# Tuning a nanobody against 5-hydroxyisourate hydrolase, step by step

The target is the enzyme 5-hydroxyisourate hydrolase, and the binder is a nanobody. Both chains are numbered sequentially from their first residue.

Target sequence: MSTETTASVSTHILDTSLGRPAEGVAISLSARAGRDARWEALGGSATDADGRCKDLPALPEGTTHVRLDFETEAYFLKPKKQNNQQAEAQQDAPANRDSGASGAFFPEVAITFAVTPGEHYHVPLLLNPFGYSVYRGS

Starting nanobody: QVQLVESGGGLVRPGGSLRLSCAASGSFSGIIGMGWYRQAPGKQRELVARIFSNGYTEYADSVKGRFTISRDNAKNAVYLQMNSLKPEDTAVYYCNALVIYDDLEQYWGQGTQVTVSS

Computed backbone of the complex, before any changes:
């Protein structure tokens, strides 16, 4: 009866190494209609200054599983987080290995979860260079 | 919703120790982690240590082996034992709580100064 027979998804990324929202992380959304179905790419977005995506695509009717792919390598390599330390004035590359954790250990994070029509799923990502946690909000 | 009160900062000589405390009050049902960040003048705020509700801990590389985070669930408090303090540890230390209820939220204490100086 209701047109709300589809699930919806939102996410929020926090950079826990800095205690700040993770801006500019590209996110791709995929869906499938059944355990054995192929993934359908639905498009993507990127996080805003608050670490949120406001424009993720709507899920097709019949979706039973969703995958979020977070493109974290580019985020970790952005200079502003790594190069904002004041010692940057004497930019020397590797001697400082400063904020340059040894590169992007997590170049991407892929999260798959099941959905039920009509429900909303807020699935934040807690991210730092060497670890992440994913939770479902209520 | 969650209020954090820190204590324990101060002035200490190099090699000395301090213990920071942070007590949480208010609604706790969604707290998944508590910990400490620090920020020195002109520098970016950085994680020092965090303890998650399941007991897992994480530490900044610069403090591993010297700092220990612990939790008292009965008091909803976390503690940061800071040993072998160095001048580079001088900063304002902020308690932080991560809460997931409907949305991911952070709560911050007001900060406590730690100064390591001869």
């Amino acid at each position: 009866m209701s047109t709300e027979t589809t699930a919806s998804v939102s996410t929020h990324i926090l950079d826990t190494s800095l205690g700040r929202p993770a801006e500019g992380v590209a996110i791709s959304l995929s869906a499938r209609a059944g355990r054995d179905a192929r993934w359908e790419a639905l498009g993507g977005s990127a996080t805003d200054a608050d670490g949120r995506c406001k424009d993720l695509p709507a899920l097709p009717e019949g979706t039973t599983h969703v995958r979020l792919d977070f493109e974290t390598e580019a985020y970790f390599l952005k200079p502003k987080k790594q190069n904002n330390q004041q010692a940057e004035a004497q930019q020397d590359a590797p001697a400082n290995r400063d904020s340059g954790a040894s590169g992007a250990f997590f170049p991407e994070v892929a999260i798959t979860f099941a959905v039920t029509p009509g429900e909303h799923y807020h699935v934040p990502l807690l991210l730092n260079p060497f670890g992440y946690s994913v939770y479902r909000g209520s | 919703q969650v209020q954090l009160v820190e204590s324990g900062g101060g002035l200490v000589r190099p090699g000395g120790s301090l213990r920071l405390s942070c007590a949480a009050s208010g609604s706790f049902s969604g707290i998944i982690g508590m910990g400490w960040y620090r920020q020195a003048p002109g520098k970016q705020r950085e994680l020092v240590a965090r303890i998650f509700s399941n007991g897992y801990t994480e530490y900044a590389d610069s403090v591993k082996g010297r700092f220990t985070i612990s939790r008292d669930n009965a008091k909803n408090a976390v503690y940061l034992q800071m040993n072998s303090l160095k001048p580079e540890d001088t900063a304002v230390y902020y308690c932080n709580a991560l809460v997931i209820y409907d949305d991911l939220e952070q709560y911050w204490g007001q900060g406590t100064q730690v100064t390591v100086s001869s």

The structures here are computed, and so are the changes in binding, which reflect how favorably a structure prediction model judges each variant's interface; nothing was measured in a lab.

## Step 1: Met34 to Leu and Phe52 to Glu

Met34, in CDR1 of the binder, has no steady contact with the target. Phe52, in CDR2, only grazes the target's Tyr135. The first mutation swaps one greasy residue for another; the second replaces an aromatic ring with a negative charge.

Modelled in complex with the target, the double variant is seemingly a stronger binder, so both mutations are carried forward. Leu34 still touches nothing, while Glu52 now hydrogen-bonds to the target's Ser133 and Tyr135 and packs against Tyr135. Those polar contacts, which a Phe side chain cannot make, probably help, though the mutations were not tested apart.

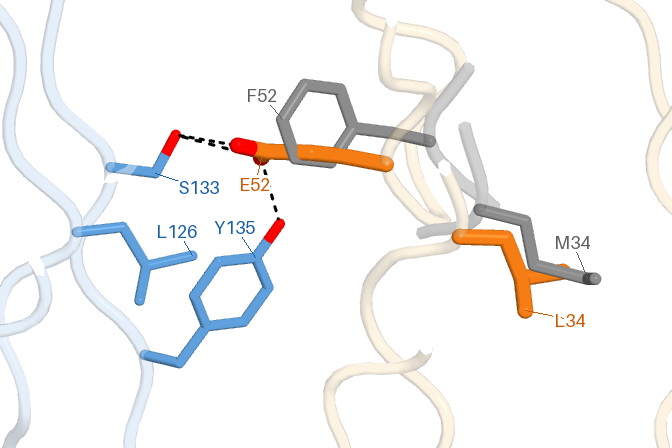
Close-up of Phe52 to Glu and Met34 to Leu, with old side chains gray, new ones orange, and the target's Leu126, Ser133 and Tyr135 blue. These views use one predicted model apiece and draw its polar contacts as dashes; the text goes by what most predictions agree on, which may be fewer bonds.

## Step 2: Leu98 to Lys and Asp102 to Phe

Both residues sit in CDR3. Leu98 packs against the target's Leu14 and Leu126, and Asp102 lies loosely near His122 and Ser138. One mutation brings a positive charge, the other an aromatic ring.

Think of this pair as a predicted downgrade to binding, and a large one. The running best stays as it was. The model finds no placement it trusts for the variant, so there are no new contacts to read. A charged Lys facing two leucines is a likely part of the problem, but Phe102 may share the blame.

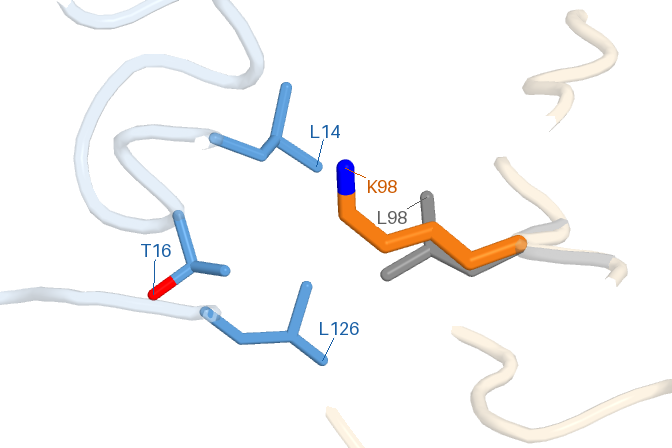
Close-up of Leu98 to Lys, laid onto the earlier design's pose, near the target's Leu14, Thr16 and Leu126.

## Step 3: Arg50 to Lys and Glu52 to Asp

Both CDR2 mutations keep the charge and change the side chain. Arg50 packs against the target's Thr16. Glu52 makes the hydrogen bonds to Ser133 and Tyr135 gained in step 1.

In silico, the variant's affinity declined relative to the running best, which is kept. Lys50 makes only glancing contact with Thr16 and Asn128, and Asp52 sits near Tyr135 without bonding to it. Asp is shorter than Glu, which may be why those hydrogen bonds vanish.

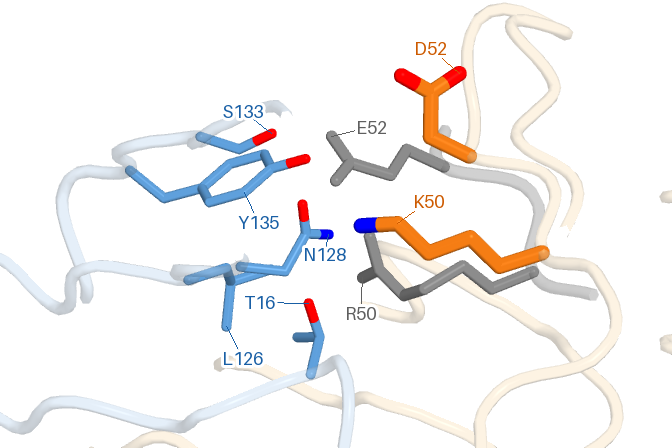
Close-up of Glu52 to Asp and Arg50 to Lys, with the target's Thr16, Leu126, Asn128, Ser133 and Tyr135.

## Step 4: Glu52 to Arg and Val99 to Ile

Glu52 is changed again, this time with its charge reversed. Val99, in CDR3, has no steady contact with the target and becomes the slightly larger Ile.

If the running best is edited this way, the prediction is that it will bind the target less strongly, so neither mutation is kept. Arg52 holds the hydrogen bonds to Ser133 and Tyr135 but no longer packs on Tyr135, and Ile99 still touches nothing. Elsewhere, the binder's Tyr37, Glu58 and Leu98 each lose a contact, while Asp103 gains packing on His122. Those scattered losses may account for the drop.

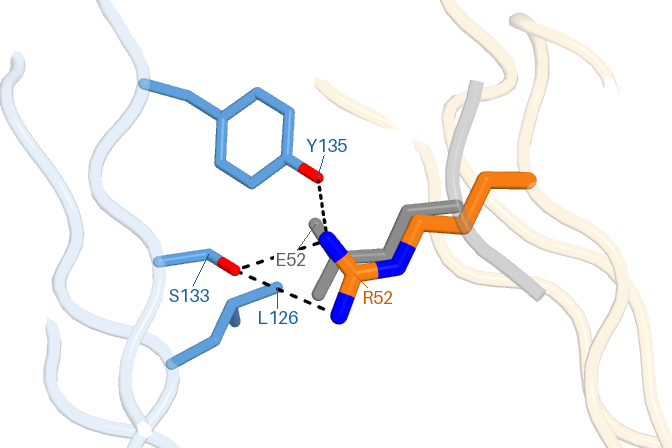
Close-up of Glu52 to Arg beside the target's Leu126, Ser133 and Tyr135.

## Step 5: Glu52 to Gly and Asp103 to Phe

Gly removes the side chain at position 52 altogether. In CDR3, the binder's Asp103 forms a salt bridge with the target's Arg52 and a hydrogen bond to His122; Phe would take its place.

Predicted binding to the target after these mutations: sharply reduced, tentatively. The running best is unchanged. No reliable pose emerges, so the new contacts are unknown. Phe has no charge to pair with the target's Arg52, a plausible reason for at least some of the loss.

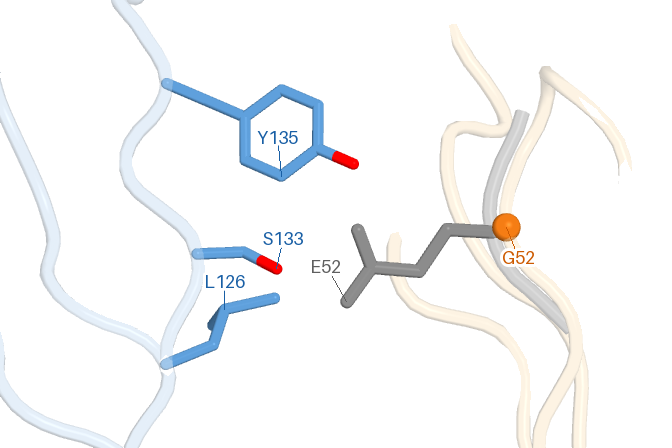
Close-up of Glu52 to Gly, laid onto the earlier design's pose, by the target's Leu126, Ser133 and Tyr135.

## Step 6: Glu52 to Tyr and Gln106 to Met

Position 52 now receives a large aromatic residue. Gln106, in CDR3, packs on the target's Leu14 and Gly19, and its side chain hydrogen-bonds to the backbone of Gly19. Met is greasy and cannot easily replace that bond.

Against the running best, this variant is predicted to tie on affinity, and it is not carried forward. The pose shifts. Tyr52 has no steady contact, while Met106 packs on Leu14, Thr16 and Gly19. Asp102 picks up hydrogen bonds to Ser138, but Ile32, Arg50 and Glu58 lose contacts. Gains and losses seem roughly to cancel.

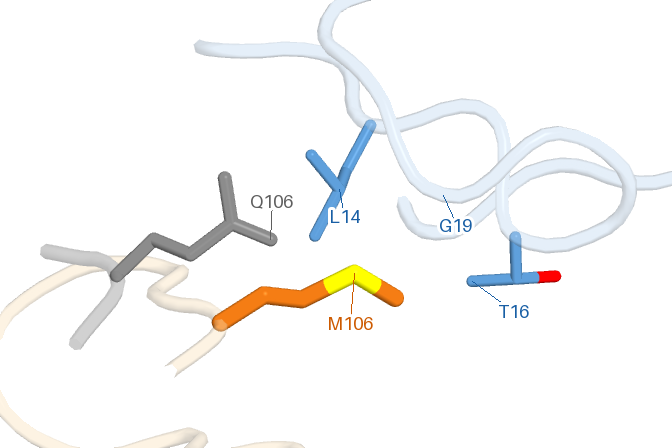
Close-up of Gln106 to Met with the target's Leu14, Thr16 and Gly19.

## Step 7: Ile100 to Leu and Asp102 to Thr

These are neighbors in CDR3. Ile100 packs on the target's Pro124 and Gly137. Asp102 hovers near His122 and Ser138. The first mutation only rearranges a greasy side chain; the second removes a charge.

Modelled in complex with the target, the variant is seemingly a stronger binder, and both mutations join the running best. Leu100 keeps its two contacts and adds packing on Tyr135, while Thr102 stays as loosely placed as Asp was. The extra greasy contact may contribute, but the two changes were not separated.

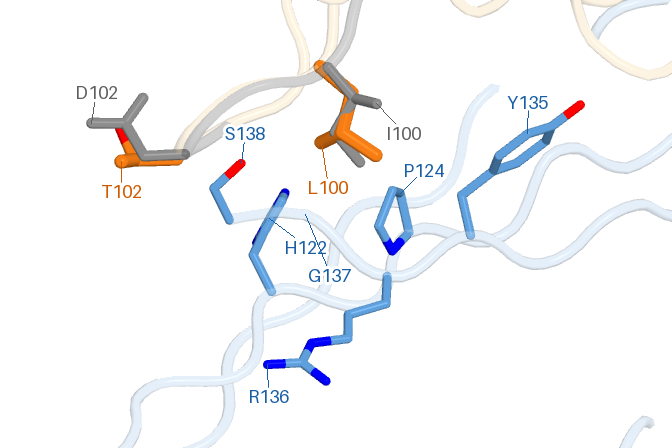
Close-up of Ile100 to Leu and Asp102 to Thr, with the target's His122, Pro124, Tyr135, Arg136, Gly137 and Ser138.

## Step 8: Glu52 to Ser, Tyr101 to Phe and Leu104 to Phe

Ser52 would be small and uncharged. In CDR3, Tyr101 pairs backbone to backbone with the target's Ser138, and Leu104 packs on Pro124 while its backbone hydrogen-bonds to His12.

Think of this trio as a predicted downgrade to binding, again a large one, which leaves the running best in place. The binder docks differently. Ser52 now bonds to the backbone of Ser17 and packs on Leu18, Phe101 touches nothing steadily, and Phe104 packs on His12, Leu14 and Leu126. With the whole pose changed, the contacts do not single out a cause.

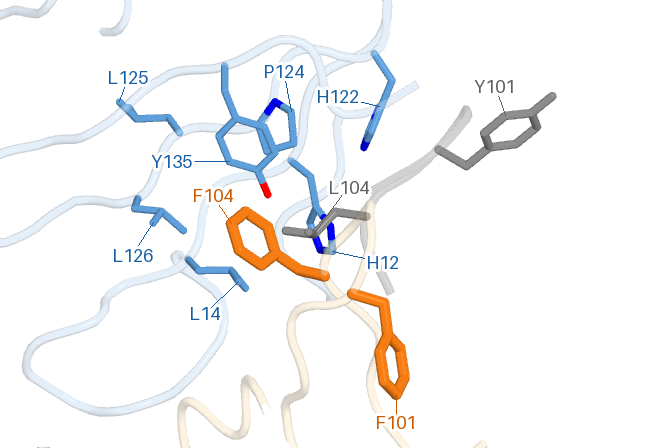
Close-up of Leu104 to Phe and Tyr101 to Phe, with the target's His12, Leu14, His122, Pro124, Leu125, Leu126 and Tyr135.

## Step 9: Leu100 to Trp and Asp103 to Leu

Leu100 packs on the target's Pro124, Tyr135 and Gly137, and Trp offers a much larger surface there. Asp103 still holds its salt bridge to the target's Arg52 and its hydrogen bond to His122.

In silico, the variant's affinity declined steeply relative to the running best, which stands. Trp100 actually touches more of the target, adding His122 and Arg136, but Leu103 merely packs on His122. Losing the charge that faced Arg52 probably costs more than the Trp contacts return.

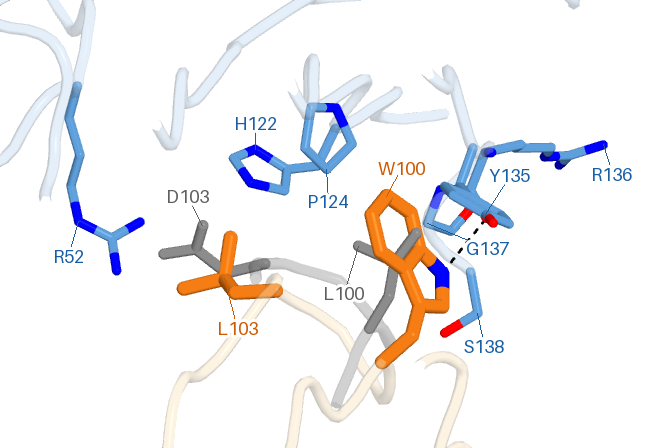
Close-up of Leu100 to Trp and Asp103 to Leu, near the target's Arg52, His122, Pro124, Tyr135, Arg136, Gly137 and Ser138.

## Step 10: Leu100 to Glu and Leu104 to Arg

Two greasy CDR3 residues become charged, one negative and one positive. Leu100 has the packing described in step 9, and Leu104 rests on Pro124.

If the running best is edited this way, it is predicted to bind the target far less strongly, so it remains unedited. The model cannot place the variant with confidence. Charges where both leucines made greasy contacts are a reasonable suspect, though the two cannot be told apart.

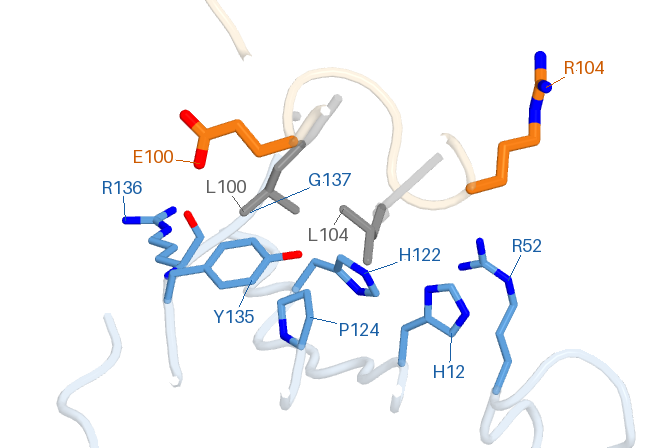
Close-up of Leu100 to Glu and Leu104 to Arg, with the target's His12, Arg52, His122, Pro124, Tyr135, Arg136 and Gly137.

## Step 11: Asp103 to Thr and Leu104 to Thr

Thr is small, uncharged and polar. It replaces both Asp103, the salt-bridge partner of the target's Arg52, and its neighbor Leu104, which leans on Pro124.

Predicted binding to the target after these mutations: unchanged, tentatively. The running best keeps Asp103 and Leu104. Thr103 still hydrogen-bonds to Arg52 and packs on His122. Thr104 packs on His12 and Pro124 and bonds to His12 and His122. The new hydrogen bonds may make up for the lost salt bridge.

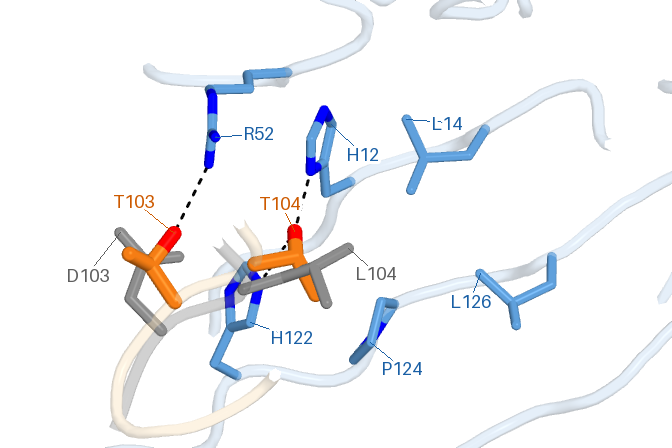
Close-up of Leu104 to Thr and Asp103 to Thr, with the target's His12, Leu14, Arg52, His122, Pro124 and Leu126.

## Step 12: Ser53 to Asn, Leu100 to Gly and Asp103 to Gly

Ser53, in CDR2, barely reaches the target's Tyr135. The two CDR3 mutations strip away the side chains that pack on Pro124, Tyr135 and Gly137 and that pair with Arg52.

Against the running best, this variant is predicted to lose heavily on affinity, and none of it is kept. Asn53 touches nothing steadily, and both glycines have only loose contacts. Glu52 also loses its bond to Tyr135, though Leu104 gains packing on Leu126. Missing side chains at 100 and 103 likely explain much of the fall.

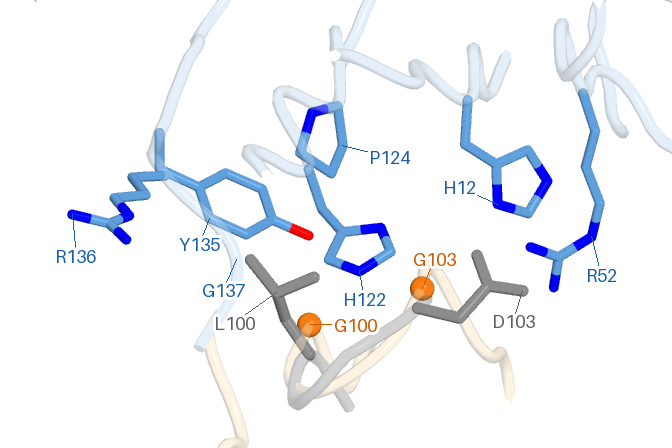
Close-up of Leu100 to Gly and Asp103 to Gly, with the target's His12, Arg52, His122, Pro124, Tyr135, Arg136 and Gly137.

## Step 13: Ile32 to Phe and Leu100 to Ile

Ile32, in CDR1, packs on the target's Tyr135, as does Leu100. The second mutation restores the residue the starting nanobody had at position 100.

Modelled in complex with the target, the variant is seemingly a much weaker binder, and the running best holds. Phe32 makes no steady contact, and Ile100 only skims Pro124 and Ser138, although Asp103 gains a bond to His12. Packing on Tyr135 disappears from both positions, which may be part of the cause.

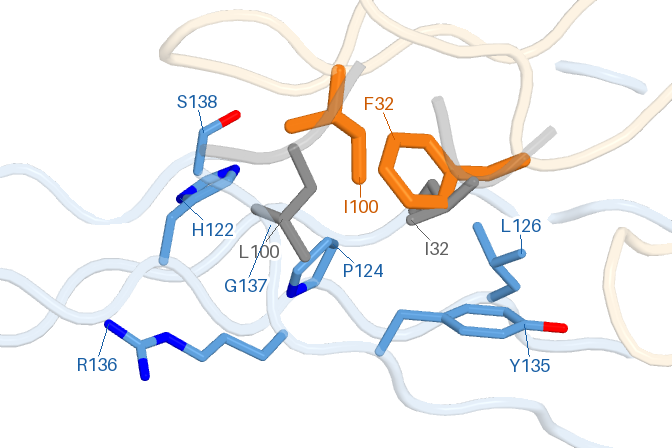
Close-up of Leu100 to Ile and Ile32 to Phe, with the target's His122, Pro124, Leu126, Tyr135, Arg136, Gly137 and Ser138.

## Step 14: Arg50 to Trp, Glu52 to Val and Leu104 to Asp

In CDR2, Arg50 packs on the target's Thr16 and Glu52 bonds to Ser133 and Tyr135; both charges are replaced by greasy side chains. In CDR3, Leu104 goes the other way, from greasy to negative.

Think of this combination as a predicted downgrade to binding, a large one, with nothing carried forward. The pose is different. Trp50 packs on Gly19 and bonds to its backbone, Val52 sits loosely by Thr16 and Gly19, and Asp104 has no steady contact. A charge is a poor substitute for Leu against Pro124, but three changes at once blur the cause.

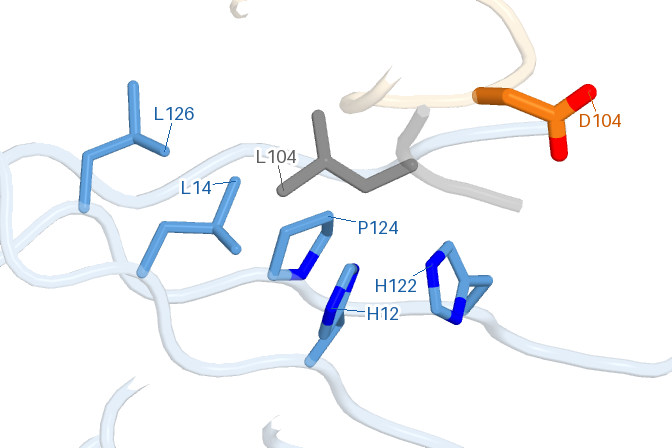
Close-up of Leu104 to Asp, with the target's His12, Leu14, His122, Pro124 and Leu126.

## Step 15: Tyr56 to Gly, Leu100 to Phe and Thr102 to Gly

Tyr56, in CDR2, lies loosely near the target's Asn128, and Thr102 near His122 and Ser138. Leu100, the firm contact of the three, gains an aromatic ring.

In silico, the variant's affinity was on par with the running best, which is retained. Gly56 touches nothing, Phe100 packs on Tyr135 and Gly137, and Gly102 pairs backbone to backbone with Ser138, a contact Tyr101 gives up. Asp103 gains contacts with His12 as Glu52 loses its hydrogen bonds. Phe, still greasy, seems able to stand in for Leu here.

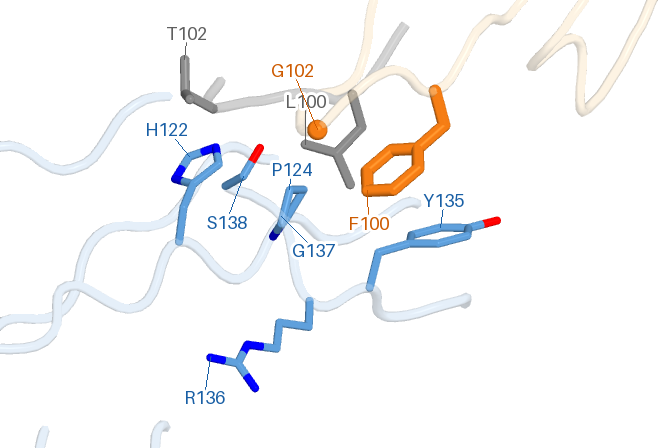
Close-up of Leu100 to Phe and Thr102 to Gly, with the target's His122, Pro124, Tyr135, Arg136, Gly137 and Ser138.

## Step 16: Gly33 to Ser, Tyr101 to Arg and Leu104 to Tyr

Gly33, in CDR1, has no steady contact. Tyr101 meets the target's Ser138 through its backbone, and Leu104 packs on Pro124 with a backbone bond to His12.

If the running best is edited this way, the prediction is that it will bind the target more strongly, so all three mutations are carried forward. The pose shifts. Ser33 touches nothing, and the backbone of Arg101 now bonds to Tyr135. Tyr104 packs on His12, Ile13, Leu14 and Leu126, and its side chain bonds to His12 and the backbone of Ile13. A ring that is both greasy and able to hydrogen-bond plausibly suits this mixed patch.

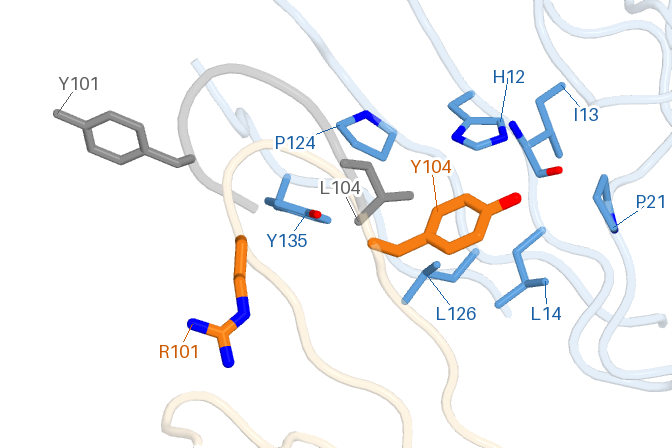
Close-up of Leu104 to Tyr and Tyr101 to Arg, with the target's His12, Ile13, Leu14, Pro21, Pro124, Leu126 and Tyr135.

## Step 17: Arg50 to Asn, Glu58 to Ala and Leu100 to Val

In the new pose, the CDR2 residues Arg50 and Glu58 are only loosely engaged, Arg50 near the target's Thr16 and Asn128 and Glu58 near Asn128. Leu100 packs on Leu126 and Tyr135.

Predicted binding to the target after these mutations: greatly reduced, tentatively. The running best is untouched. The pose shifts again: Asn50 stays loose, Ala58 packs on Ser17, and Val100 keeps Tyr135 but not Leu126. The framework residue Tyr37 loses its contacts with Thr16 and Leu18. Val is smaller than Leu, which may explain the lost packing, but not necessarily the whole drop.

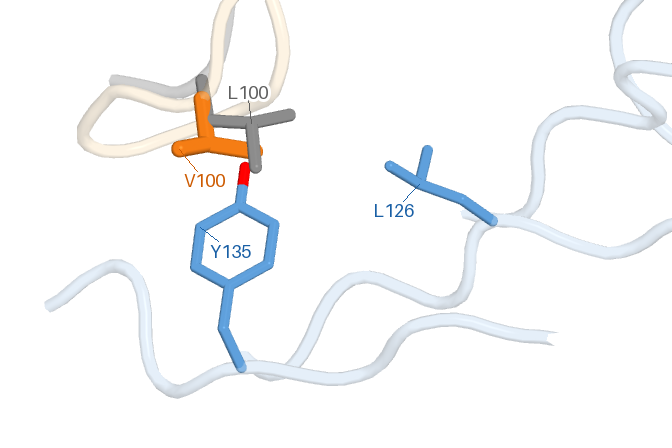
Close-up of Leu100 to Val beside the target's Leu126 and Tyr135.

## Step 18: Arg50 to Thr and Arg101 to Asn

Both mutations remove a positive charge. Arg50 is the loosely placed CDR2 residue of step 17, and Arg101 bonds to the target's Tyr135 through its backbone.

Against the running best, this variant is predicted to lose on affinity, and it is set aside. Thr50 has no steady contact, while Asn101 keeps the backbone bond. Packing by Tyr37, Gln44 and Leu98 is also lost. The contacts do not show which mutation is responsible.

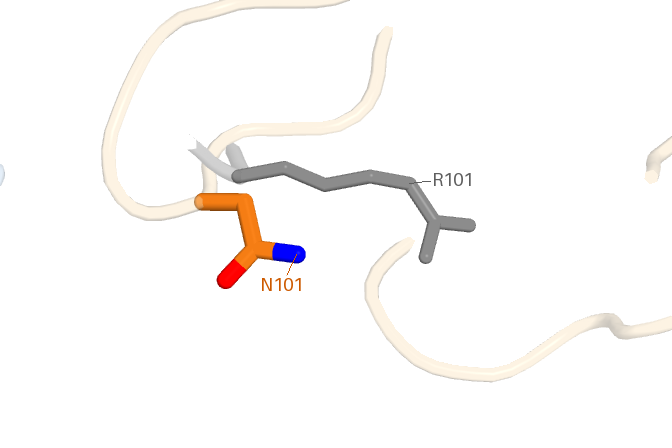
Close-up of Arg101 to Asn, where no target residue lies close enough to be drawn.

## The final design

The overall best is the variant from step 16, predicted to bind far more strongly than the starting nanobody. It carries Gly33 to Ser, Met34 to Leu, Phe52 to Glu, Ile100 to Leu, Tyr101 to Arg, Asp102 to Thr and Leu104 to Tyr.

Final nanobody: QVQLVESGGGLVRPGGSLRLSCAASGSFSGIISLGWYRQAPGKQRELVARIESNGYTEYADSVKGRFTISRDNAKNAVYLQMNSLKPEDTAVYYCNALVLRTDYEQYWGQGTQVTVSS

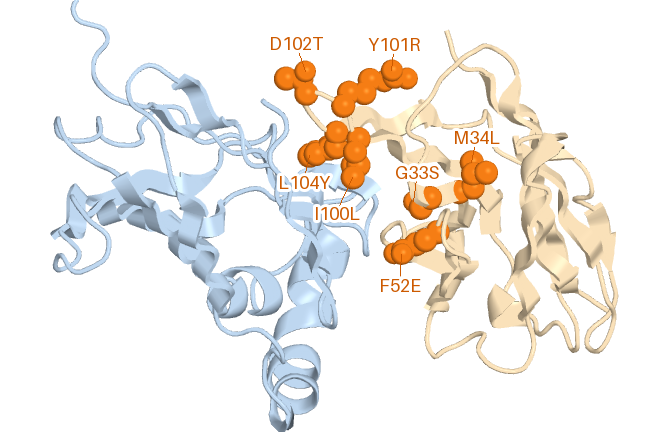
The whole final complex, with the target pale blue, the binder pale orange, and the side chains that differ from the start shown as orange spheres.

## What this target wants from a binder

The predictions favor a CDR3 that mixes greasy and polar contacts. Position 104 faces His12, Ile13, Leu14 and Leu126 of the target, and Tyr is the favored choice there. Thr tied with Leu, while the variants carrying Phe, Arg or Asp fell far behind, always with other changes present.

Position 100 wants a greasy side chain against Tyr135. Leu is favored and Phe tied in its one trial, but greasiness alone is no guarantee: variants with Trp, Ile or Val did poorly in company. Glu and Gly are best avoided.

Position 103 should stay polar, to meet the target's Arg52 and His122. Asp is the favored residue, Thr is a possible stand-in, and every variant with Phe, Leu or Gly there dropped sharply. At position 98, keep Leu against Leu14 and be wary of Lys.

In CDR2, Glu52 is a sensible default, although Tyr tied when paired with Met106. Arg50 also looks worth keeping, since every variant that replaced it declined, but never on its own.

Finally, the framework residues Tyr37, Gln44, Arg45, Leu47 and Trp108 line the target's stretch from Thr16 to Gly19. None was mutated, so their importance is inferred from contacts alone, and leaving them in place is the cautious choice.